# Fitting a minibinder to the aromatic and charged surface of RlpA

A surface that mixes aromatic rings with charges of both signs poses a chemical problem: a binder must cover the nonpolar patches while finding acceptable partners for the charges beside them. The site considered here, on the endolytic peptidoglycan transglycosylase RlpA from Alphaproteobacteria, is such a surface. All structures and binding effects below are computed predictions, with no experimental measurement behind them.

Target sequence: MGRVLALRGWAVLLMLTVAGCTTCEVATLPPPPPAPEPEAPPPPRQKPKPKGSFRLGEPYSVAGTLYTPAFAWDYDHDGIASWYGRPFHGRLTANGEIYDENDLTAAHPTLPLPSVVRVTNLENGRTLKLRVNDRGPFVDGRIIDVSRKAARLLKFHDKGVTRVRVEVMEKESRQAARAVGWRG

Starting minibinder, 65 residues: MDERFFDSEESVRILFRALIDADRSGRPESFSRSQRRALRRFLRNPDNYSAEEIRKLYRRLFLDQ

Modelled complex:
């Protein structure tokens, strides 16, 4: 601030009055914005995520327990939920999608893939719709694993487990399955 | 377990999760000391295991008696 218009320094003054009122505005100049990378296309490093496919699958056994995948439009069960550990992030799910811990997804041992479920944390009443796109968990008493993001939104991430109610959303599940090739 | 299912590429995801879950299911009590060591080695670095290594470990823990 201040006019350096010493009359002989006018050129200097004009250079300094950028933004007049300015010392408030110019306290620290950010560097000029780096030219943001050209914005037009999506980031070139992002690979397309696989969309997955519809998967019911055959009966299978894990550690001596038989699991029989089946349609269950009226599925409504209570049990223990946990969330995916770190080793799963970036790996293919059972129906060929990519597990991203920031997506609202889940694993279930027998529901069709994909299915849409409403998961209610029975300890706090929080509710969330999740896309079931994977198999598991395979631990007695655990009925669903949710993504890390889902565990945070349901407010049980730090606790690790919670009691939940899991309900299939029939309409949304049919829509999700048809979007990946189910003809039913 | 059906051997055809066990050897399929589609099953590798299920077997991988079964290995991750094995420690949490209380199963280590029935494993030998050698089996528990192998499982713990896997759990420290699961990303280092190929599909065939996952099948081999699962067979060692759950199918070989």

The binder meets the target mainly through its first helix, with further contacts from loops and the third helix. Each variant is made from the best design so far, called the baseline, and compared with it.

## The middle of the first helix

Mutating binder phenylalanine 16 to arginine is predicted to impair binding. The original ring rests against Pro87, Phe88 and Arg91 of the target. The arginine keeps only the contact with Arg91, bringing like charges together. Lost nonpolar packing and repulsion probably both contribute, and Phe16 stays.

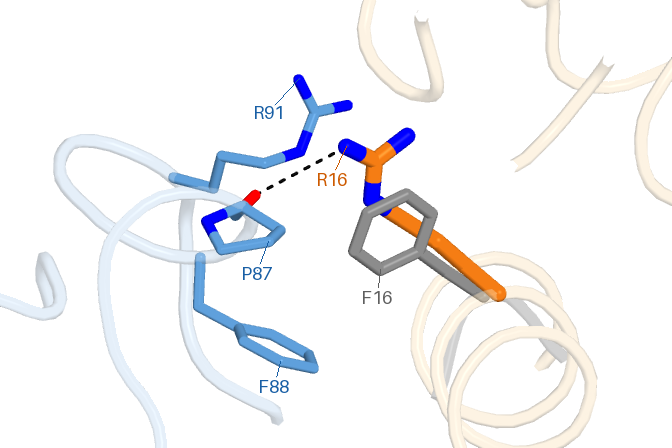
Binder phenylalanine 16 (gray) to arginine (orange), with target Pro87, Phe88 and Arg91 in blue. The close-ups each come from a single predicted structure, whose polar contacts are dashed; the text goes by what most predictions agree on, which may be fewer bonds.

When binder arginine 17 changes to aspartate, predicted affinity falls sharply. Arg17 lies among target Tyr84, Phe88, Gly136 and Phe138, forms salt bridges with Asp134 and Asp145, and hydrogen bonds to the backbone of Arg135. The variant cannot be placed reliably on the target, so its contacts are unknown. A short, negative side chain would presumably be repelled by the aspartates that attract arginine. The baseline is unchanged.

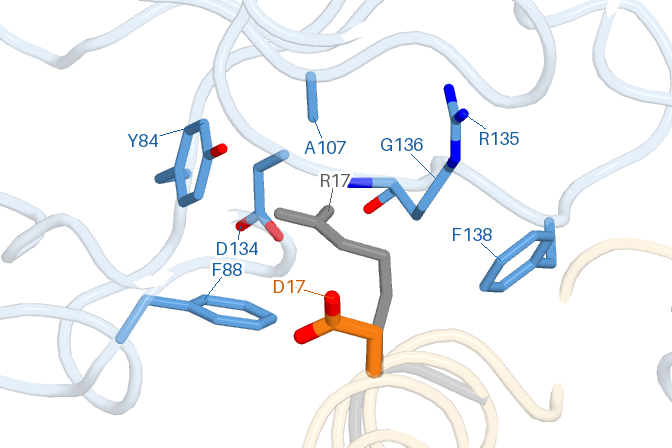
Binder arginine 17 to aspartate, overlaid on the earlier design's pose, with target residues including Tyr84, Phe88, Asp134 and Phe138.

## The third helix

The variant taking binder tyrosine 58 to valine ranks worse. The tyrosine hydrogen bonds to the backbone of target Ala63, whereas valine, shorter and without a hydroxyl, makes no lasting contact. Binder Arg13 gains packing against target Asp134, but this apparently does not make up for the loss, and Tyr58 is retained.

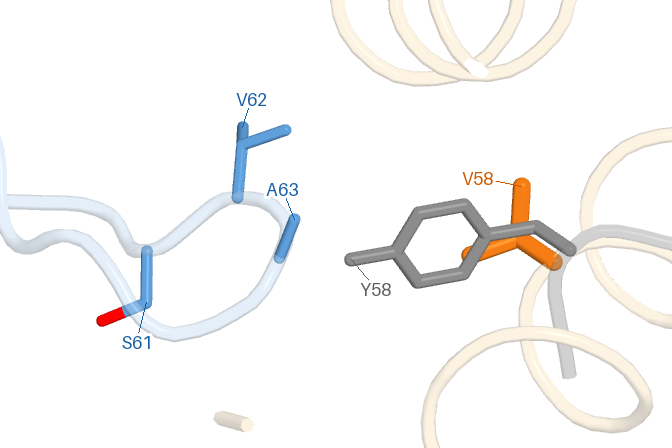
Binder tyrosine 58 to valine, beside target Ser61, Val62 and Ala63.

## Around target Pro87 and Phe88

Changing binder isoleucine 20 to methionine is predicted to improve binding. Both side chains reach from the first helix to target Pro87 and Phe88, so the contacts alone do not explain the gain. The flexible, unbranched methionine may settle more comfortably against these rings. Met20 joins the baseline.

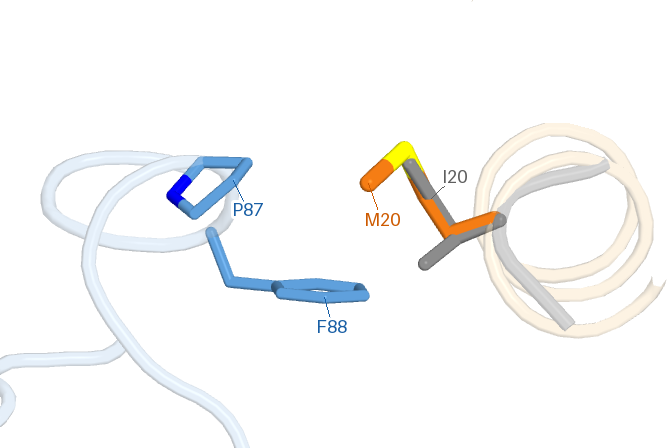
Binder isoleucine 20 to methionine, with target Pro87 and Phe88.

On this new baseline, mutating binder phenylalanine 16 to arginine has a strongly negative predicted effect. Here the phenylalanine touches target Phe88 and Arg91, while the arginine finds no stable partner. Met20 does not seem to compensate for the missing ring, and the mutation is dropped.

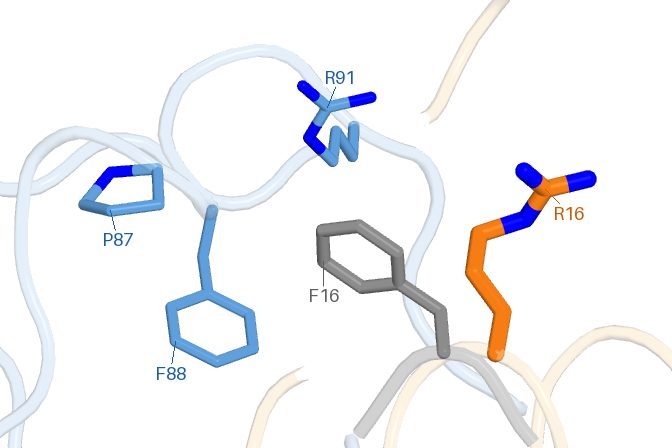
Binder phenylalanine 16 to arginine, near target Pro87, Phe88 and Arg91.

A variant combining binder phenylalanine 16 to isoleucine with phenylalanine 62 to isoleucine ranks far worse. In the baseline, Phe16 lies against target Phe88 and Arg91, and Phe62, in the third helix, against target Ala63. No trustworthy bound arrangement emerges for the variant. Since isoleucine is also nonpolar, ring shape or size may matter at one or both positions, though their effects cannot be separated. Both phenylalanines stay.

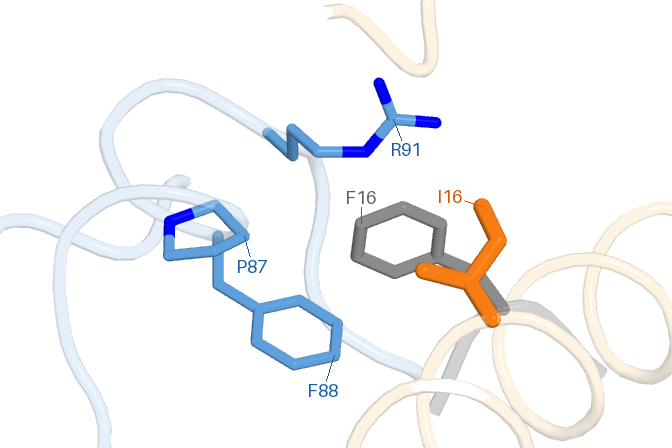
Binder phenylalanine 16 to isoleucine, with target Pro87, Phe88 and Arg91.

## Along the length of the first helix

With binder glutamate 9 changed to glutamine and serine 25 to alanine, predicted affinity rises. Glu9 has no persistent contact, but neutral Gln9 rests against target Leu92. At the other end of the helix, Ala25 touches target Val139 as the serine did. In addition, binder Glu10 gains a salt bridge with target Arg135, and binder Arg13 gains packing against target Asp134.

An uncharged side chain may sit more easily beside leucine, and alanine generally suits both a helix and a nonpolar neighbor better than serine does. Either mutation could be responsible, and both are carried forward.

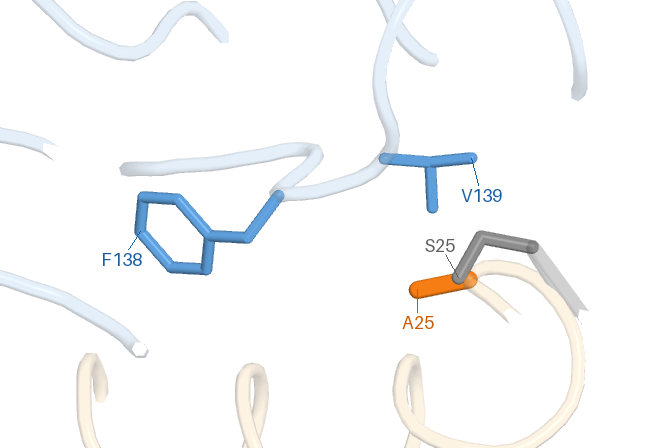
Binder serine 25 to alanine, beside target Phe138 and Val139.

When binder methionine 20 is mutated to leucine, predicted affinity decreases steeply. Leucine still meets target Pro87 and Phe88, and binder Arg13 even adds a contact with Phe88, so the contacts do not account for the drop. Both leucine and the original isoleucine are branched, which suggests that this patch prefers the reach or flexibility of methionine. Met20 remains.

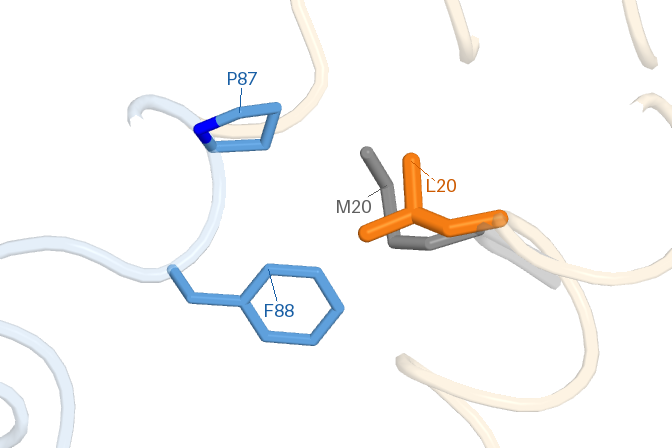
Binder methionine 20 to leucine, with target Pro87 and Phe88.

Together, the binder mutations glutamine 9 to asparagine and alanine 18 to methionine are predicted to impair binding severely. In the baseline, Gln9 contacts target Leu92, and Ala18 only grazes target Val62 and Phe138. The variant's position on the target is uncertain. Asparagine might be too short to reach Leu92, or methionine too bulky for the space around Ala18, but neither is tested alone. Neither is kept.

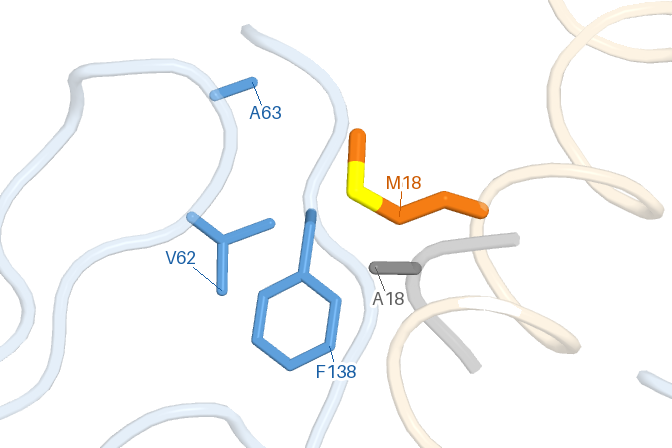
Binder alanine 18 to methionine, near target Val62, Ala63 and Phe138.

For binder phenylalanine 16 to valine paired with arginine 17 to histidine, the predicted effect is negative. Val16 keeps contact with target Phe88 but not Arg91. His17 preserves much of the arginine's role, touching target Tyr84, Gly136 and Phe138 and bonding to the Arg135 backbone. However, it loses Phe88, and a hydrogen bond replaces the salt bridge to Asp145.

The neighbors adjust too: binder Met20 trades target Pro87 for Tyr84, binder Arg13 reaches target Phe88, and binder Asp21 reaches target Pro137. These additions seem insufficient to offset a smaller side chain at 16 and a mostly neutral one at 17, although the share of each is unknown. The baseline stands.

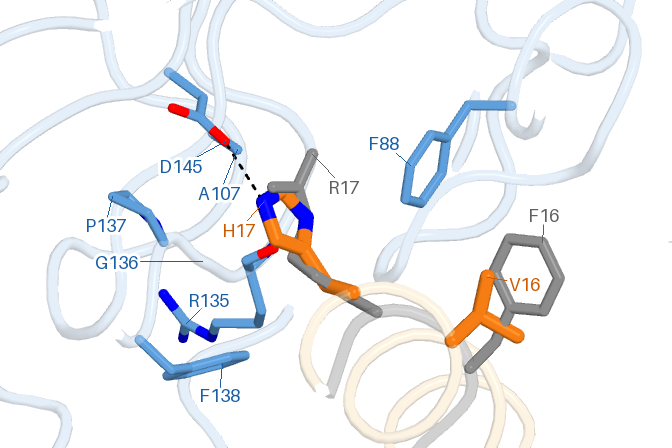
Binder arginine 17 to histidine and phenylalanine 16 to valine, with target residues including Phe88, Arg135, Phe138 and Asp145.

## The edges near target Val139 and Arg91

When binder alanine 25 changes to arginine along with proline 46 to arginine, predicted affinity falls. Arg25 keeps the contact with target Val139 and adds a hydrogen bond to the Phe138 backbone. In a binder loop, Pro46 only brushes target Arg91, whereas Arg46 lies against Pro87 and brings its charge close to Arg91. That repulsion may outweigh the new contacts, though a cost from Arg25 cannot be excluded. Both mutations are set aside.

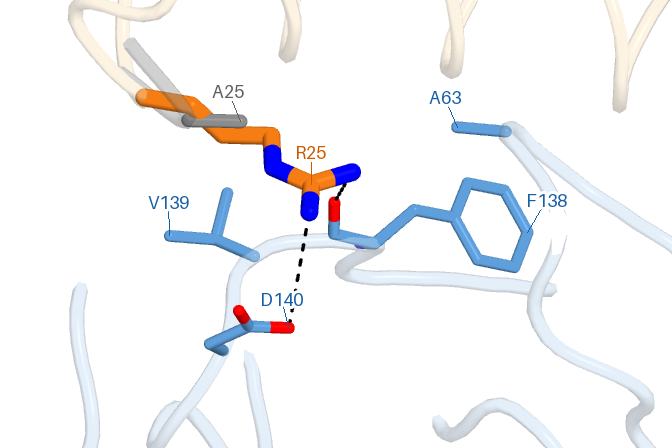
Binder alanine 25 to arginine, with target Ala63, Phe138, Val139 and Asp140.

Mutating binder proline 46 to glutamine leaves predicted affinity essentially unchanged. In place of the proline's glancing contact, Gln46 touches target Pro87 and makes a backbone hydrogen bond with Arg91. Any benefit may be cancelled by the loop losing proline's rigidity, a reminder that added contacts need not yield a better design. Pro46 stays.

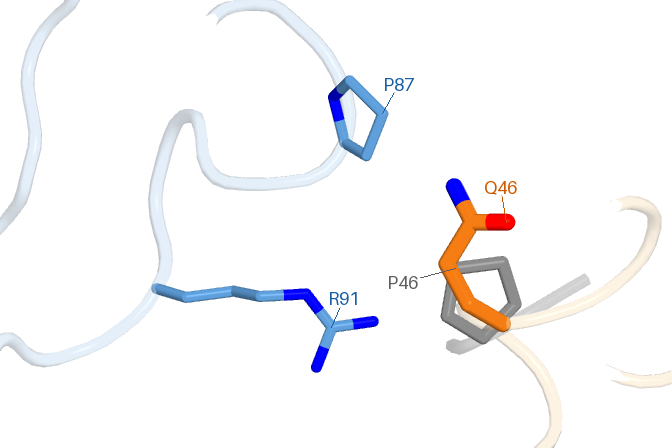
Binder proline 46 to glutamine, beside target Pro87 and Arg91.

With Gln9, Met20 and Ala25 in place, binder phenylalanine 16 to arginine ranks far worse. The ring's contacts with target Phe88 and Arg91 disappear, and the arginine forms nothing durable in their place. Farther along the helix, binder Glu10 loses its salt bridge to target Arg135, and binder Arg13 no longer packs against target Ala94 and Asp134. This suggests that Phe16, which is retained, helps seat the surrounding helix.

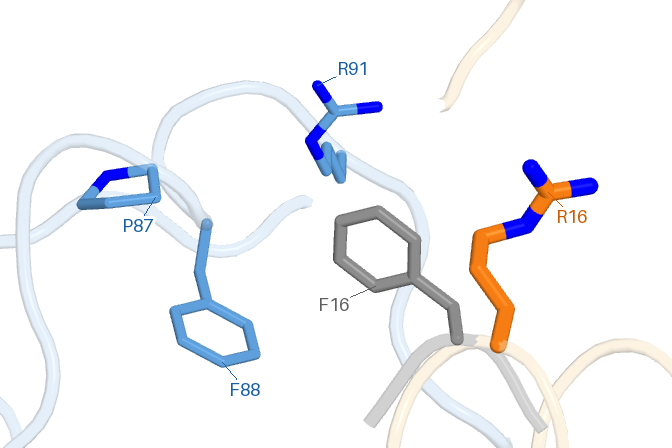
Binder phenylalanine 16 to arginine, alongside target Pro87, Phe88 and Arg91.

## Around target Arg142 and Asp145

Changing binder arginine 17 to isoleucine together with alanine 18 to methionine has a strongly negative predicted effect. In the baseline, Arg17 nestles among target Tyr84, Phe88, Gly136 and Phe138, hydrogen bonds to the Arg135 backbone and forms a salt bridge with Asp145, while Ala18 makes only light contact with target Val62 and Phe138. How the variant would sit on the target is unclear. Isoleucine's side chain can supply neither the salt bridge nor the hydrogen bond, and methionine may crowd its neighbors, so either mutation or both could explain the loss. Arg17 and Ala18 remain.

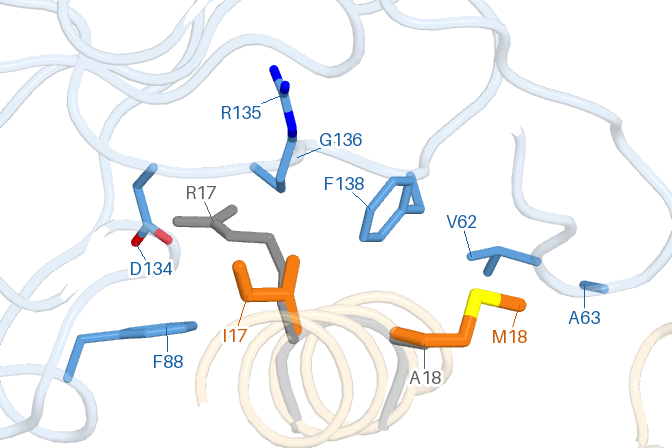
Binder arginine 17 to isoleucine and alanine 18 to methionine, overlaid on the earlier design's pose, with target residues including Val62, Phe88, Asp134, Arg135 and Phe138.

When binder arginine 24 is mutated to alanine, predicted affinity increases. From the first helix, Arg24 hydrogen bonds to target Ser82, touches Val139 and forms a salt bridge with Asp145, but it also sits near the positive Arg142. Alanine keeps only the Val139 contact. Meanwhile, binder Glu10 gains packing against target Ala94, binder Arg13 meets target Phe88, and binder Arg17 adds a hydrogen bond to target Tyr84.

Relieving repulsion or crowding may let the helix settle better, repaying the loss of attractive polar contacts. Ala24 is carried forward.

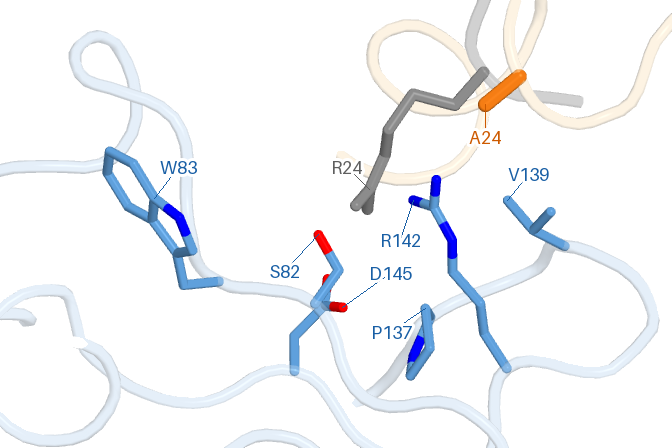
Binder arginine 24 to alanine, with target residues including Ser82, Val139, Arg142 and Asp145.

## The interface as a whole

The best design overall combines glutamate 9 to glutamine, isoleucine 20 to methionine, arginine 24 to alanine and serine 25 to alanine. It ranks far better than the starting binder, and its interface is predicted with confidence.

Final sequence: MDERFFDSQESVRILFRALMDADAAGRPESFSRSQRRALRRFLRNPDNYSAEEIRKLYRRLFLDQ

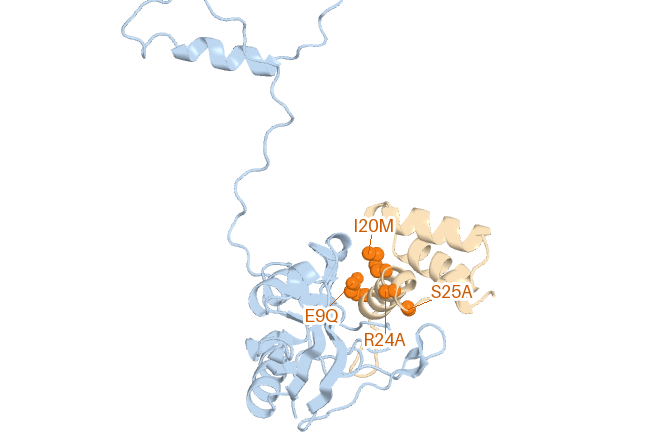
The final complex, with the target in pale blue, the binder in pale orange and the side chains that differ from the start as orange spheres.

The predictions favor a helix centered on binder Arg17, whose long, positive side chain lies among the target's aromatic rings and pairs with Asp134 and Asp145. Beside it, they favor an aromatic ring at binder position 16, against target Phe88 and Arg91, and methionine at position 20, against target Pro87 and Phe88. Binder Tyr58 adds a hydrogen bond to the target's Ala63 backbone that valine does not supply. Binder Glu10, Arg13 and Asp47 provide salt bridges and Ile14 provides nonpolar packing, although none of these is tested by mutation.

Toward the ends of the helix, the predictions favor neutral side chains: alanine at binder position 24, and glutamine at 9 together with alanine at 25. They argue against arginine at 16, an acid at 17, and isoleucine or leucine at 20. Bulk at 18 and arginine at 25 or 46 are also suspect, but only on the evidence of paired mutations. More broadly, they suggest keeping positive binder groups away from target Arg91 and Arg142, even where such a group could also form a salt bridge.